# Antibody Fv variants against a TusA family sulfurtransferase

Target, a sulfurtransferase TusA family protein from Sulfolobales (residues written without a prefix): MPQTFTLDLRGKSCDEFMVEISKVLVAMKPGDVLSLTADSDRILCTHQLLKNAPRYLFKGDVVGDHAEITIRRIR

Starting Fv (heavy chain H: and light chain L:, each numbered sequentially): VH: QVQLQESGPGLVKPSQTLSLTCSFSGFSLSSSREGVGWIRQPSGKGLEWLAYINKKDKKGYNPSLKSRLTISKDTSKNQVSLKITSVTAADTAVYFCARDVNRIYFYWGQGTLVTVSS VL: DIQMTQSTSSLSASVGDRVTITCRASQRIGDYLAWYQQKPGKAVKLLIFYANNDQSGVPSRFSGSGSGTDYTLTISSLQQEDFATYFCQQTKNLPLTFGQGTKLEIK

Predicted structure:
């Protein structure tokens, strides 16, 4: 059964943010989803982390004062 | 809900200064990488980036209009303003403001038409 | 300045068609590219950022691809509401620049 992991990483630096999501990414199986709340500019950090990791795709939106980011492991 | 609304004079005479205001809601300029940008579109033409301003009052201008543009903000009113001096018919366009995050425009206003005519 | 070229200014298609819209940058832009949809009387809508990431709520039939200087927006099965003008934008360097647009019309 696919799992959804949830993190609220508002207030984290780009480095802290990437460390925290990497801990969850390595535990995810294909079909799993990580749902994030983060500062709005972390969309760039997410892209930089995942651009060389094609087993993950993400979607994002800027909502109010923060970003909502969804990362899916596809393989 | 993020919303942006442009307001402007509708009609401006050549050589005058065009003043535009962007009023926004659903966010504040709380992050150093968050901002508001201005983009314009002449009738039947493409989009031209004009300027941005962020929370820390950092500004950028399109160099093709550089000396004629002034962007400013009023954080207490959630407003950003753009002025264009010495307007000509070439400045006739629909003017948009939009929420800038990492140079991506996530939400746009509906636009306001400004016509420069005698 | 980085110039963005959309070689096709107008494209006719039917509901259900697969449509591709292309965008070329005058230099490499490292996936720093966004796609927007514009309909008359409506606010411009972001579809794709960083070349291939959908904004939340964008229908899954929209996808982006490409790298370096050459990028595409694909609509896998065109719907009635997809008739609009589509713009690419580079987000790498100031001044920010847009393609001239591709108008997608009903055949």
């Amino acid at each position: 059964m696919p799992q959804t992991f949830t993190l609220d990483l508002r207030g984290k630096s780009c480095d802290e943010f990437m460390v925290e999501i990497s801990k969850v990414l390595v535990a995810m199986k294909p079909g799993d989803v990580l749902s994030l709340t983060a500062d709005s500019d972390r969309i760039l950090c997410t892209h930089q982390l995942l651009k060389n990791a094609p087993r993950y795709l993400f979607k994002g939106d800027v909502v109010g004062d923060h970003a909502e980011i969804t990362i899916r492991r596809i393989r | 809900q993020v919303q942006l609304q442009e307001s402007g004079p509708g009609l401006v005479k050549p050589s005058q200064t065009l003043s535009l205001t962007c009023s926004f809601s659903g966010f504040s300029l709380s992050s150093s990488r968050e901002g508001v940008g201005w983009i314009r579109q002449p009738s039947g033409k493409g989009l031209e980036w004009l300027a941005y301003i962020n929370k820390k009052d950092k500004k950028g201008y399109n160099p093709s209009l550089k000396s004629r543009l002034t962007i400013s903000k009023d954080t207490s009113k959630n407003q950003v303003s753009l002025k264009i001096t010495s307007v000509t018919a070439a400045d006739t366009a629909v003017y948009f403001c939009a929420r800038d995050v990492n140079r991506i425009y996530f939400y746009w206003g509906q636009g306001t038409l400004v016509t420069v005519s005698s | 300045d980085i110039q963005m070229t959309q070689s096709t200014s107008s494209l006719s298609a039917s509901v259900g068609d697969r449509v591709t819209i292309t965008c070329r940058a005058s230099q490499r832009i490292g996936d720093y590219l966004a796609w927007y949809q514009q309909k008359p009387g409506k606010a411009v809508k972001l579809l794709i950022f960083y070349a291939n990431n959908d904004q939340s709520g964008v229908p899954s039939r929209f996808s982006g691809s490409g790298s370096g200087t050459d990028y595409t927006l694909t609509i896998s099965s065109l719907q009635q509401e997809d008739f609009a003008t589509y713009f690419c934008q580079q987000t790498k360097n100031l001044p920010l620049t847009f393609g001239q647009g591709t108008k997608l019309e009903i055949k």

Every structure and effect described here is a computed prediction, and none rests on a binding measurement.

## Round 1: H:R99F

H:R99, in CDR-H3, lies against target V62 and hydrogen-bonds to the backbone of G64. Replacing it with phenylalanine brings a large predicted loss, so the starting Fv remains the working design.

The variant cannot be placed reliably on the target, which leaves its contacts unknown. Phenylalanine has no side-chain donor, and the bond to G64 may be an important anchor.

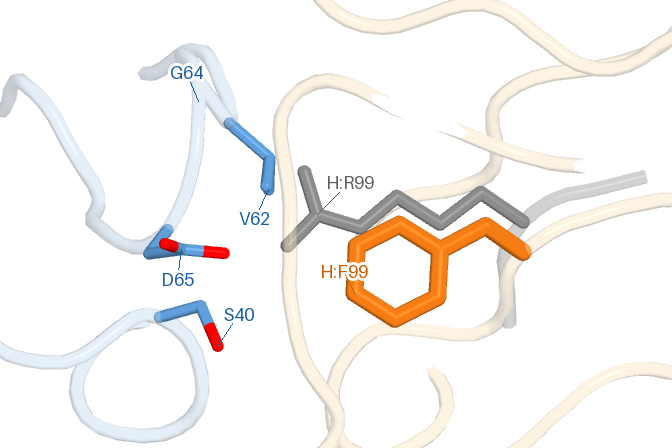
H:R99F overlaid on the earlier design's pose near V62 and G64, with the old side chain gray, the new one orange and target residues blue. These views use one predicted model apiece and draw its polar contacts as dashes; the description keeps to bonds found in a majority of the models.

## Round 2: H:V101L

This substitution adds one carbon to H:V101, a CDR-H3 residue touching target S40 and V62. Predicted binding is stronger, and H:L101 enters the working design.

The leucine contacts D41, I43 and L44 on the target helix. H:S31 now meets D41, and H:R33 and H:N102 reach L44, while H:N102 loses its packing with D41 and L:Y50 leaves I43 and L44. The longer side chain probably fits the helix's hydrophobic surface better, though the shifts around it may contribute.

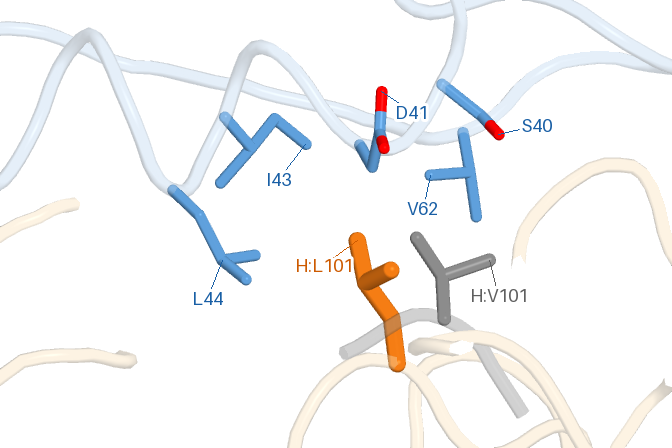
H:V101L with target S40, D41, I43, L44 and V62.

## Round 3: H:N102M

Next along CDR-H3, H:N102 rests against target L44. Methionine here is predicted to weaken binding and is not kept.

It touches both I43 and L44, but H:R33 and H:L101 lose L44, the latter picking up S40, and H:S31 loses D41. The larger residue seems to win its hydrophobic contact at its neighbours' expense.

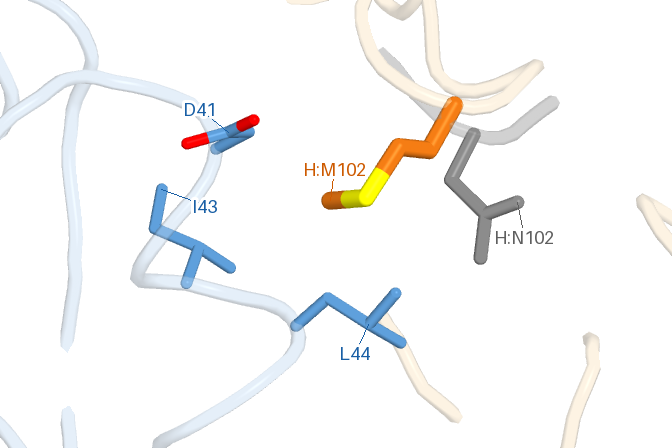
H:N102M beside target D41, I43 and L44.

## Round 4: H:E34K

Lysine reverses the charge of H:E34, a CDR-H1 residue that hydrogen-bonds to target S40. The result is a predicted loss, and glutamate stays.

H:K34 forms a salt bridge with D65 in place of the S40 bond. Contacts from H:F27 to G64, H:S31 to D41 and H:F106 to D61 also disappear. The new ion pair apparently does not repay these losses.

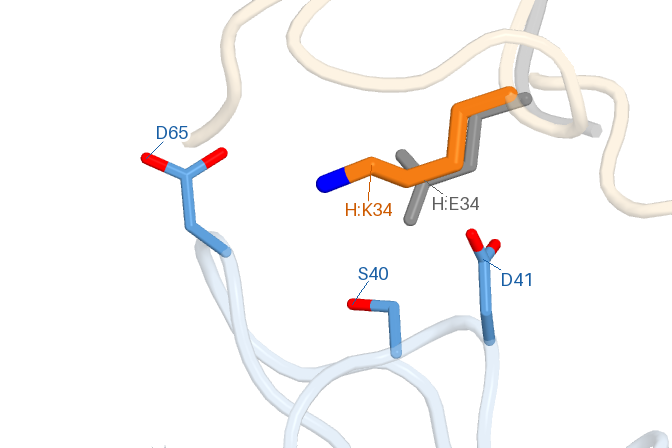
H:E34K with target S40, D41 and D65.

## Round 5: L:Q55A

In CDR-L2, L:Q55 sits against target D61 and hydrogen-bonds to it. With alanine in its place, predicted binding is weaker, and the working design is unchanged.

The alanine only grazes G60. L:S56 gains contact with D61, but that is probably a poor replacement for a side chain able to donate a hydrogen bond to the carboxylate.

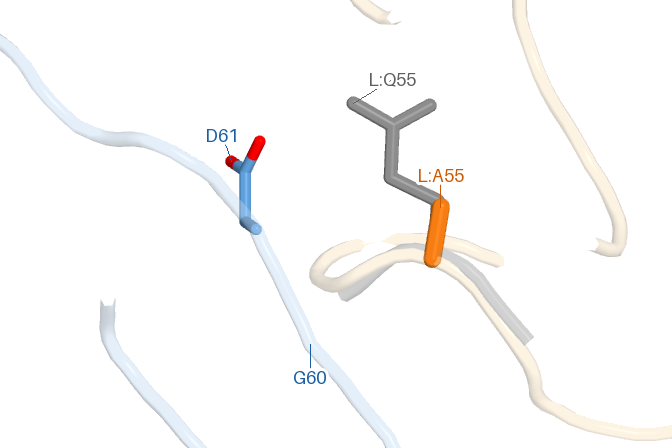
L:Q55A near target G60 and D61.

## Round 6: H:Y107N

H:Y107 of CDR-H3 also hydrogen-bonds to target D61, and it lies over D61 and V62. Substituting asparagine is predicted to weaken binding greatly, so tyrosine is retained.

H:N107 has no lasting contact with the target. L:N53 and L:D54 gain interactions around K59 and G60, while CDR-H1 loses contacts with G64, D65 and D41. Although asparagine can form hydrogen bonds, it likely lacks the reach and ring surface needed here.

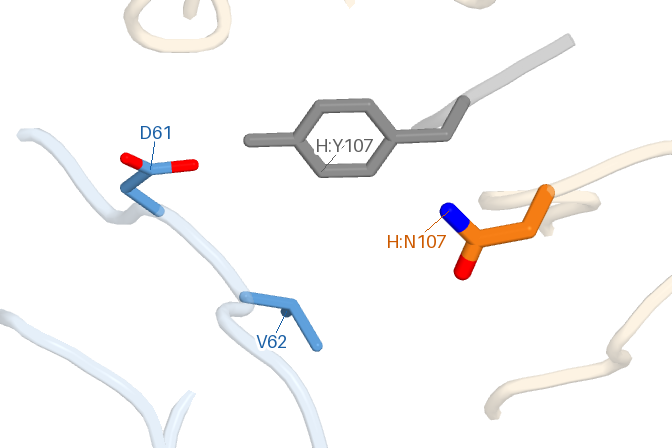
H:Y107N beside target D61 and V62.

## Round 7: L:F49Y

Tyrosine adds a hydroxyl to L:F49, a framework residue nestled against target I43, F58 and G60. A large predicted loss follows, and the substitution is dropped.

L:Y49 keeps I43 and hydrogen-bonds to the G60 backbone, but no longer touches F58. H:L101 also loses I43, and H:R99 loses V62. Accommodating the hydroxyl may disturb a close nonpolar fit that is worth more than the added bond.

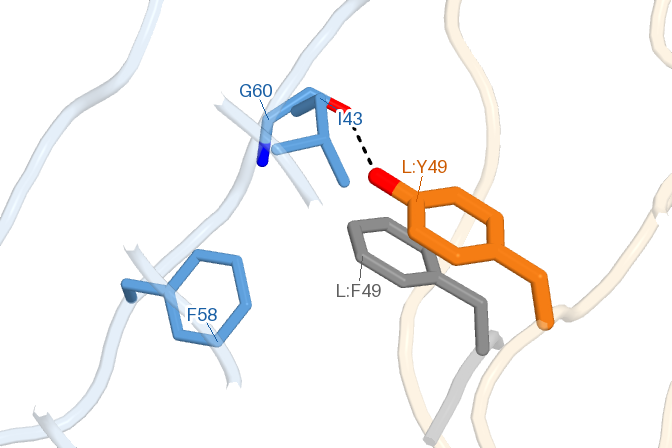
L:F49Y among target I43, F58 and G60.

## Round 8: L:F49N

The same phenylalanine, spanning target I43, F58 and G60, now becomes asparagine. Predicted binding is much weaker, and L:F49 stays.

The asparagine makes no persistent target contact, and H:F106 and H:Y107 lose their packing against D61. A short polar side chain presumably leaves the hydrophobic patch between helix and strand uncovered.

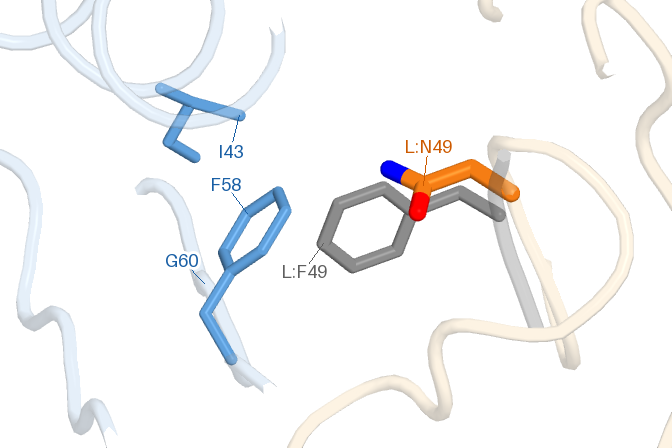
L:F49N with target I43, F58 and G60.

## Round 9: L:S56Y

L:S56, in CDR-L2, shares a backbone-to-backbone hydrogen bond with target G60. Changing it to tyrosine leaves predicted binding about level, and the working design keeps serine.

The tyrosine preserves that bond, spreads across K59, G60, D61, E68, I69 and T70, and adds hydrogen bonds to I69 and T70. These contacts do not explain the flat result. Possibly the main-chain bond, which both residues make, is what counts.

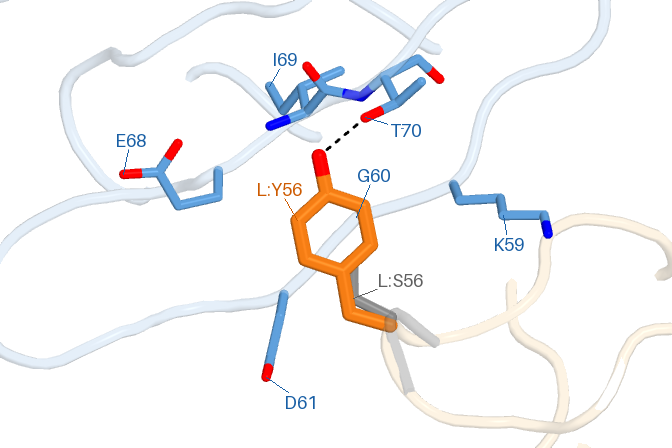
L:S56Y alongside target K59 to D61 and E68 to T70.

## Round 10: L:N53T

Threonine replaces L:N53, a CDR-L2 residue that touches target F58 and hydrogen-bonds to its backbone. This yields a predicted gain, and L:T53 joins H:L101 in the working design.

The threonine still touches F58 but lacks the hydrogen bond, so contacts alone do not account for the gain. Its methyl group may suit the aromatic neighbour, or its branching may steady the backbone beside the target strand.

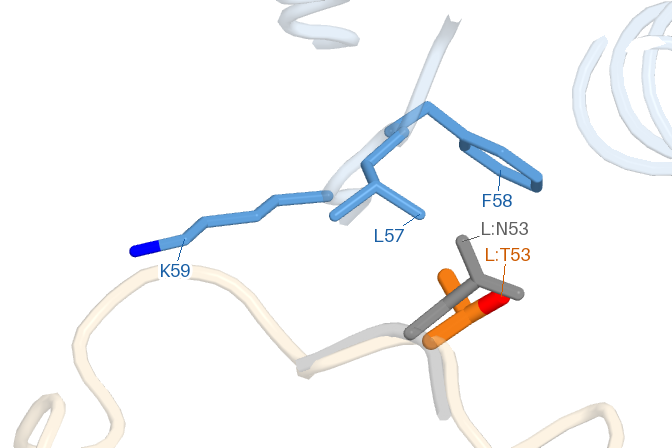
L:N53T next to target L57, F58 and K59.

## Round 11: H:N102W

H:N102, whose only target partner is L44, is changed to tryptophan. The predicted loss is large, and asparagine remains.

Tryptophan also touches L44, and the other contacts are unchanged, offering no clear explanation. The bulky indole might strain CDR-H3 or leave nonpolar surface exposed.

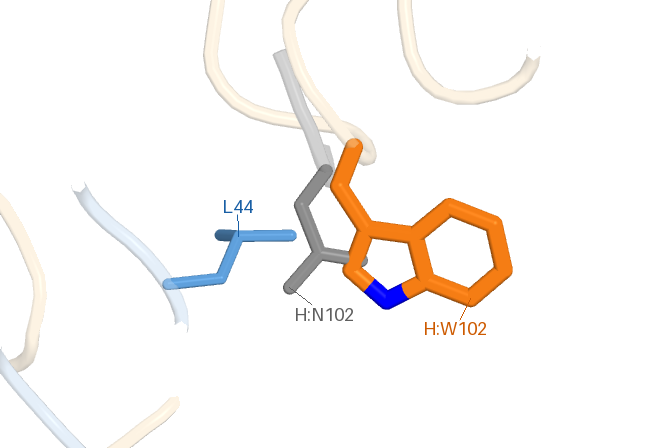
H:N102W beside target L44.

## Round 12: H:N102M

Methionine again replaces H:N102 next to target L44, this time with L:T53 present. Predicted binding is weaker than for the working design, which stands.

H:M102 touches only L44. H:S31 loses a hydrogen bond to D41, H:R33 loses L44 and H:L101 loses I43. As in round 3, the longer side chain appears to unsettle nearby contacts with the helix.

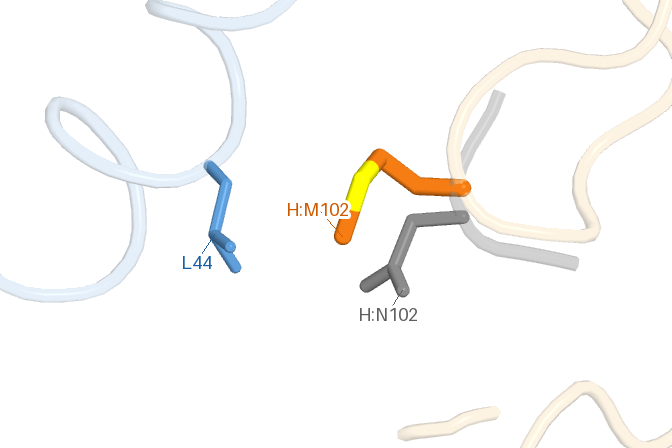
H:N102M with target L44.

## Round 13: L:D31Y

In the working design, L:D31 of CDR-L1 touches target H47 and hydrogen-bonds to it. Tyrosine at this position gives a predicted loss and is set aside.

The ring still meets H47, but the hydrogen bond is gone, as are the contacts of H:L101 with L44 and H:F106 with D61. A compact carboxylate is probably the better partner for this histidine.

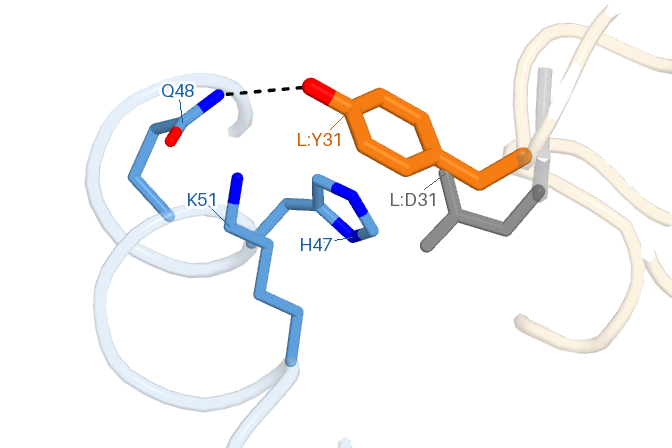
L:D31Y near target H47, Q48 and K51.

## Round 14: H:N102R

Arginine puts a long, positively charged side chain where H:N102 meets target L44. It is predicted to weaken binding sharply and is not carried forward.

H:R102 finds no stable partner on the target, and H:F106 loses D61. Charge likely sits poorly beside leucine, but since methionine and tryptophan also fall short, size may be the common problem.

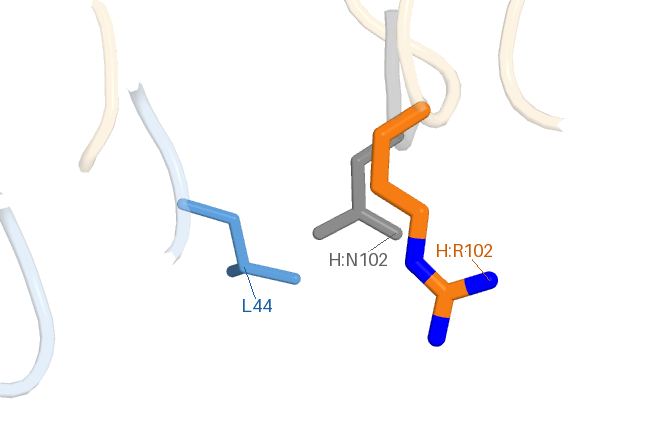
H:N102R near target L44.

## Round 15: L:Q55K

L:Q55, the neutral hydrogen-bond partner lying against target D61, becomes lysine. The substitution is predicted to strengthen binding, and the working design now carries H:L101, L:T53 and L:K55.

Lysine stays against D61 and forms a salt bridge with it, with no contacts changing elsewhere. Charge complementarity is the likely source of the gain. Unlike the lysine of round 4, this one keeps the existing partner and costs its neighbours no contacts.

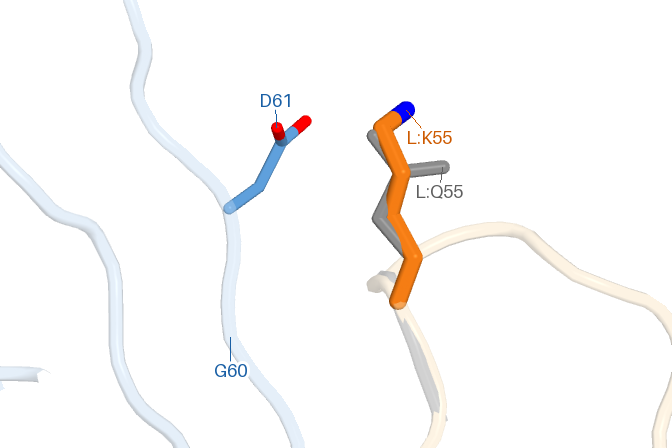
L:Q55K with target G60 and D61.

## Round 16: L:K55A

Alanine now replaces L:K55, the salt-bridge partner of target D61. Predicted binding is far weaker, so lysine is kept.

L:A55 merely brushes G60, while L:S56 picks up D61 and L:Y50 picks up F58. The drop is steeper than from glutamine in round 5, consistent with D61 favoring a positive partner first, a neutral donor second and a methyl group last.

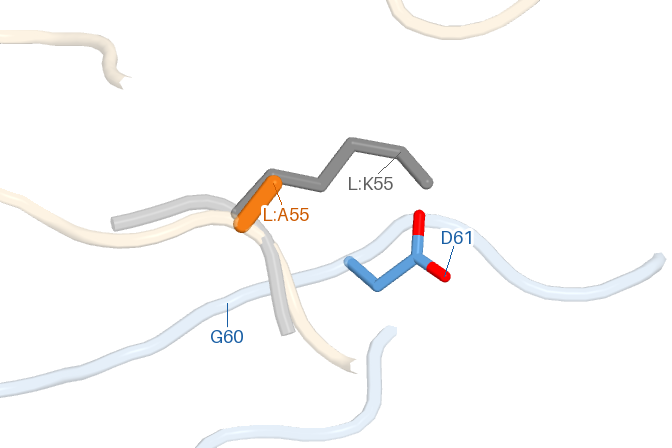
L:K55A beside target G60 and D61.

## Round 17: H:L101V

H:L101, currently in contact with target S40, D41, I43 and L44, returns to the starting valine. This is a predicted loss, and leucine stays.

Valine falls back to S40 and V62. L:Y50 regains L44, but H:N102 loses it, H:Y107 loses V62 and H:F27 loses G64. The reversal mirrors round 2 and suggests that leucine's reach along the helix still matters after the light-chain changes.

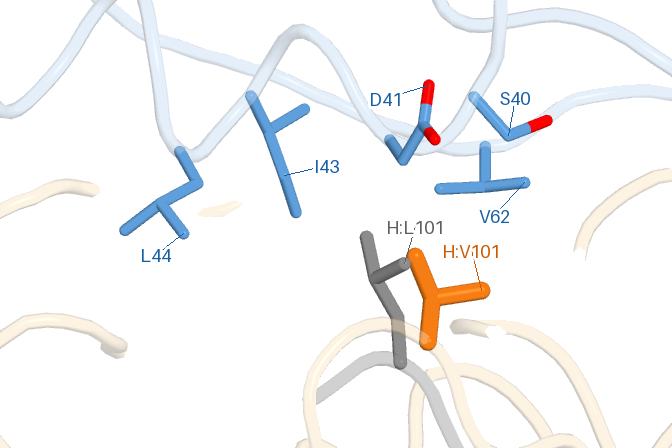
H:L101V among target S40, D41, I43, L44 and V62.

## Round 18: L:F49S

Serine takes the place of L:F49, whose ring contacts target I43, F58 and G60. Binding is predicted to weaken greatly, and the working design keeps phenylalanine.

The serine does not hold contact with the target. L:D54 loses its backbone hydrogen bond with G60, and H:L101 loses L44. Together with tyrosine and asparagine, this suggests that the site needs both the bulk and the nonpolar character of phenylalanine.

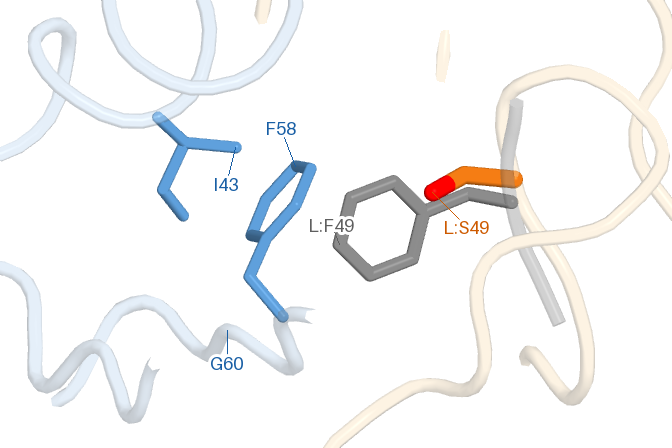
L:F49S near target I43, F58 and G60.

## The final design and what the target wants

The best design of the series combines H:V101L, L:N53T and L:Q55K. Its predicted binding is far stronger than that of the starting Fv, and its interface is modelled with confidence.

Final Fv: VH: QVQLQESGPGLVKPSQTLSLTCSFSGFSLSSSREGVGWIRQPSGKGLEWLAYINKKDKKGYNPSLKSRLTISKDTSKNQVSLKITSVTAADTAVYFCARDLNRIYFYWGQGTLVTVSS VL: DIQMTQSTSSLSASVGDRVTITCRASQRIGDYLAWYQQKPGKAVKLLIFYANTDKSGVPSRFSGSGSGTDYTLTISSLQQEDFATYFCQQTKNLPLTFGQGTKLEIK

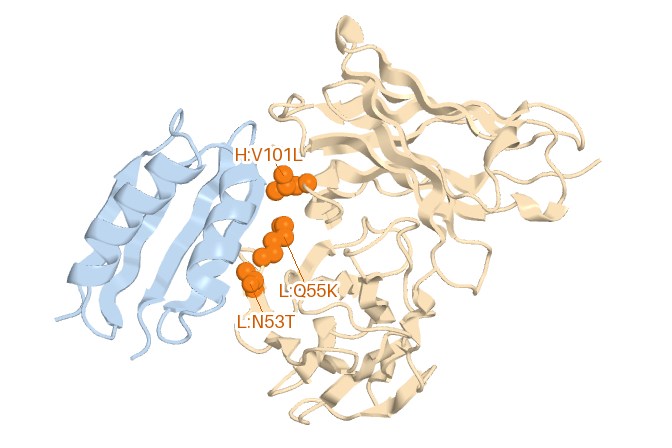
The whole final complex, with the target pale blue, the binder pale orange and side chains that differ from the start as orange spheres.

The predictions favor closely fitted nonpolar side chains over target I43, L44 and F58: phenylalanine at L:49, and leucine over valine at H:101. Beside F58, threonine is preferred to asparagine at L:53, for reasons that remain uncertain.

From D61 to G64, they favor long side chains with hydrogen-bond donors. Lysine at L:55 pairs with D61, tyrosine at H:107 bonds to D61 while covering V62, and arginine at H:99 reaches the G64 backbone. L:D54 and L:S56 hold G60 through their main chains, and L:56 accepts tyrosine with no clear benefit. Acidic residues at H:34 and L:31, bonding to target S40 and H47, outrank the alternatives tried.

The predictions argue against polar groups at L:49, larger replacements for asparagine at H:102, and side chains at H:99, H:107 or L:55 that cannot reach or bond to their partners. In these models, a new hydrogen bond, salt bridge or wider footprint is no assurance of a gain, particularly when neighbouring contacts are lost with it.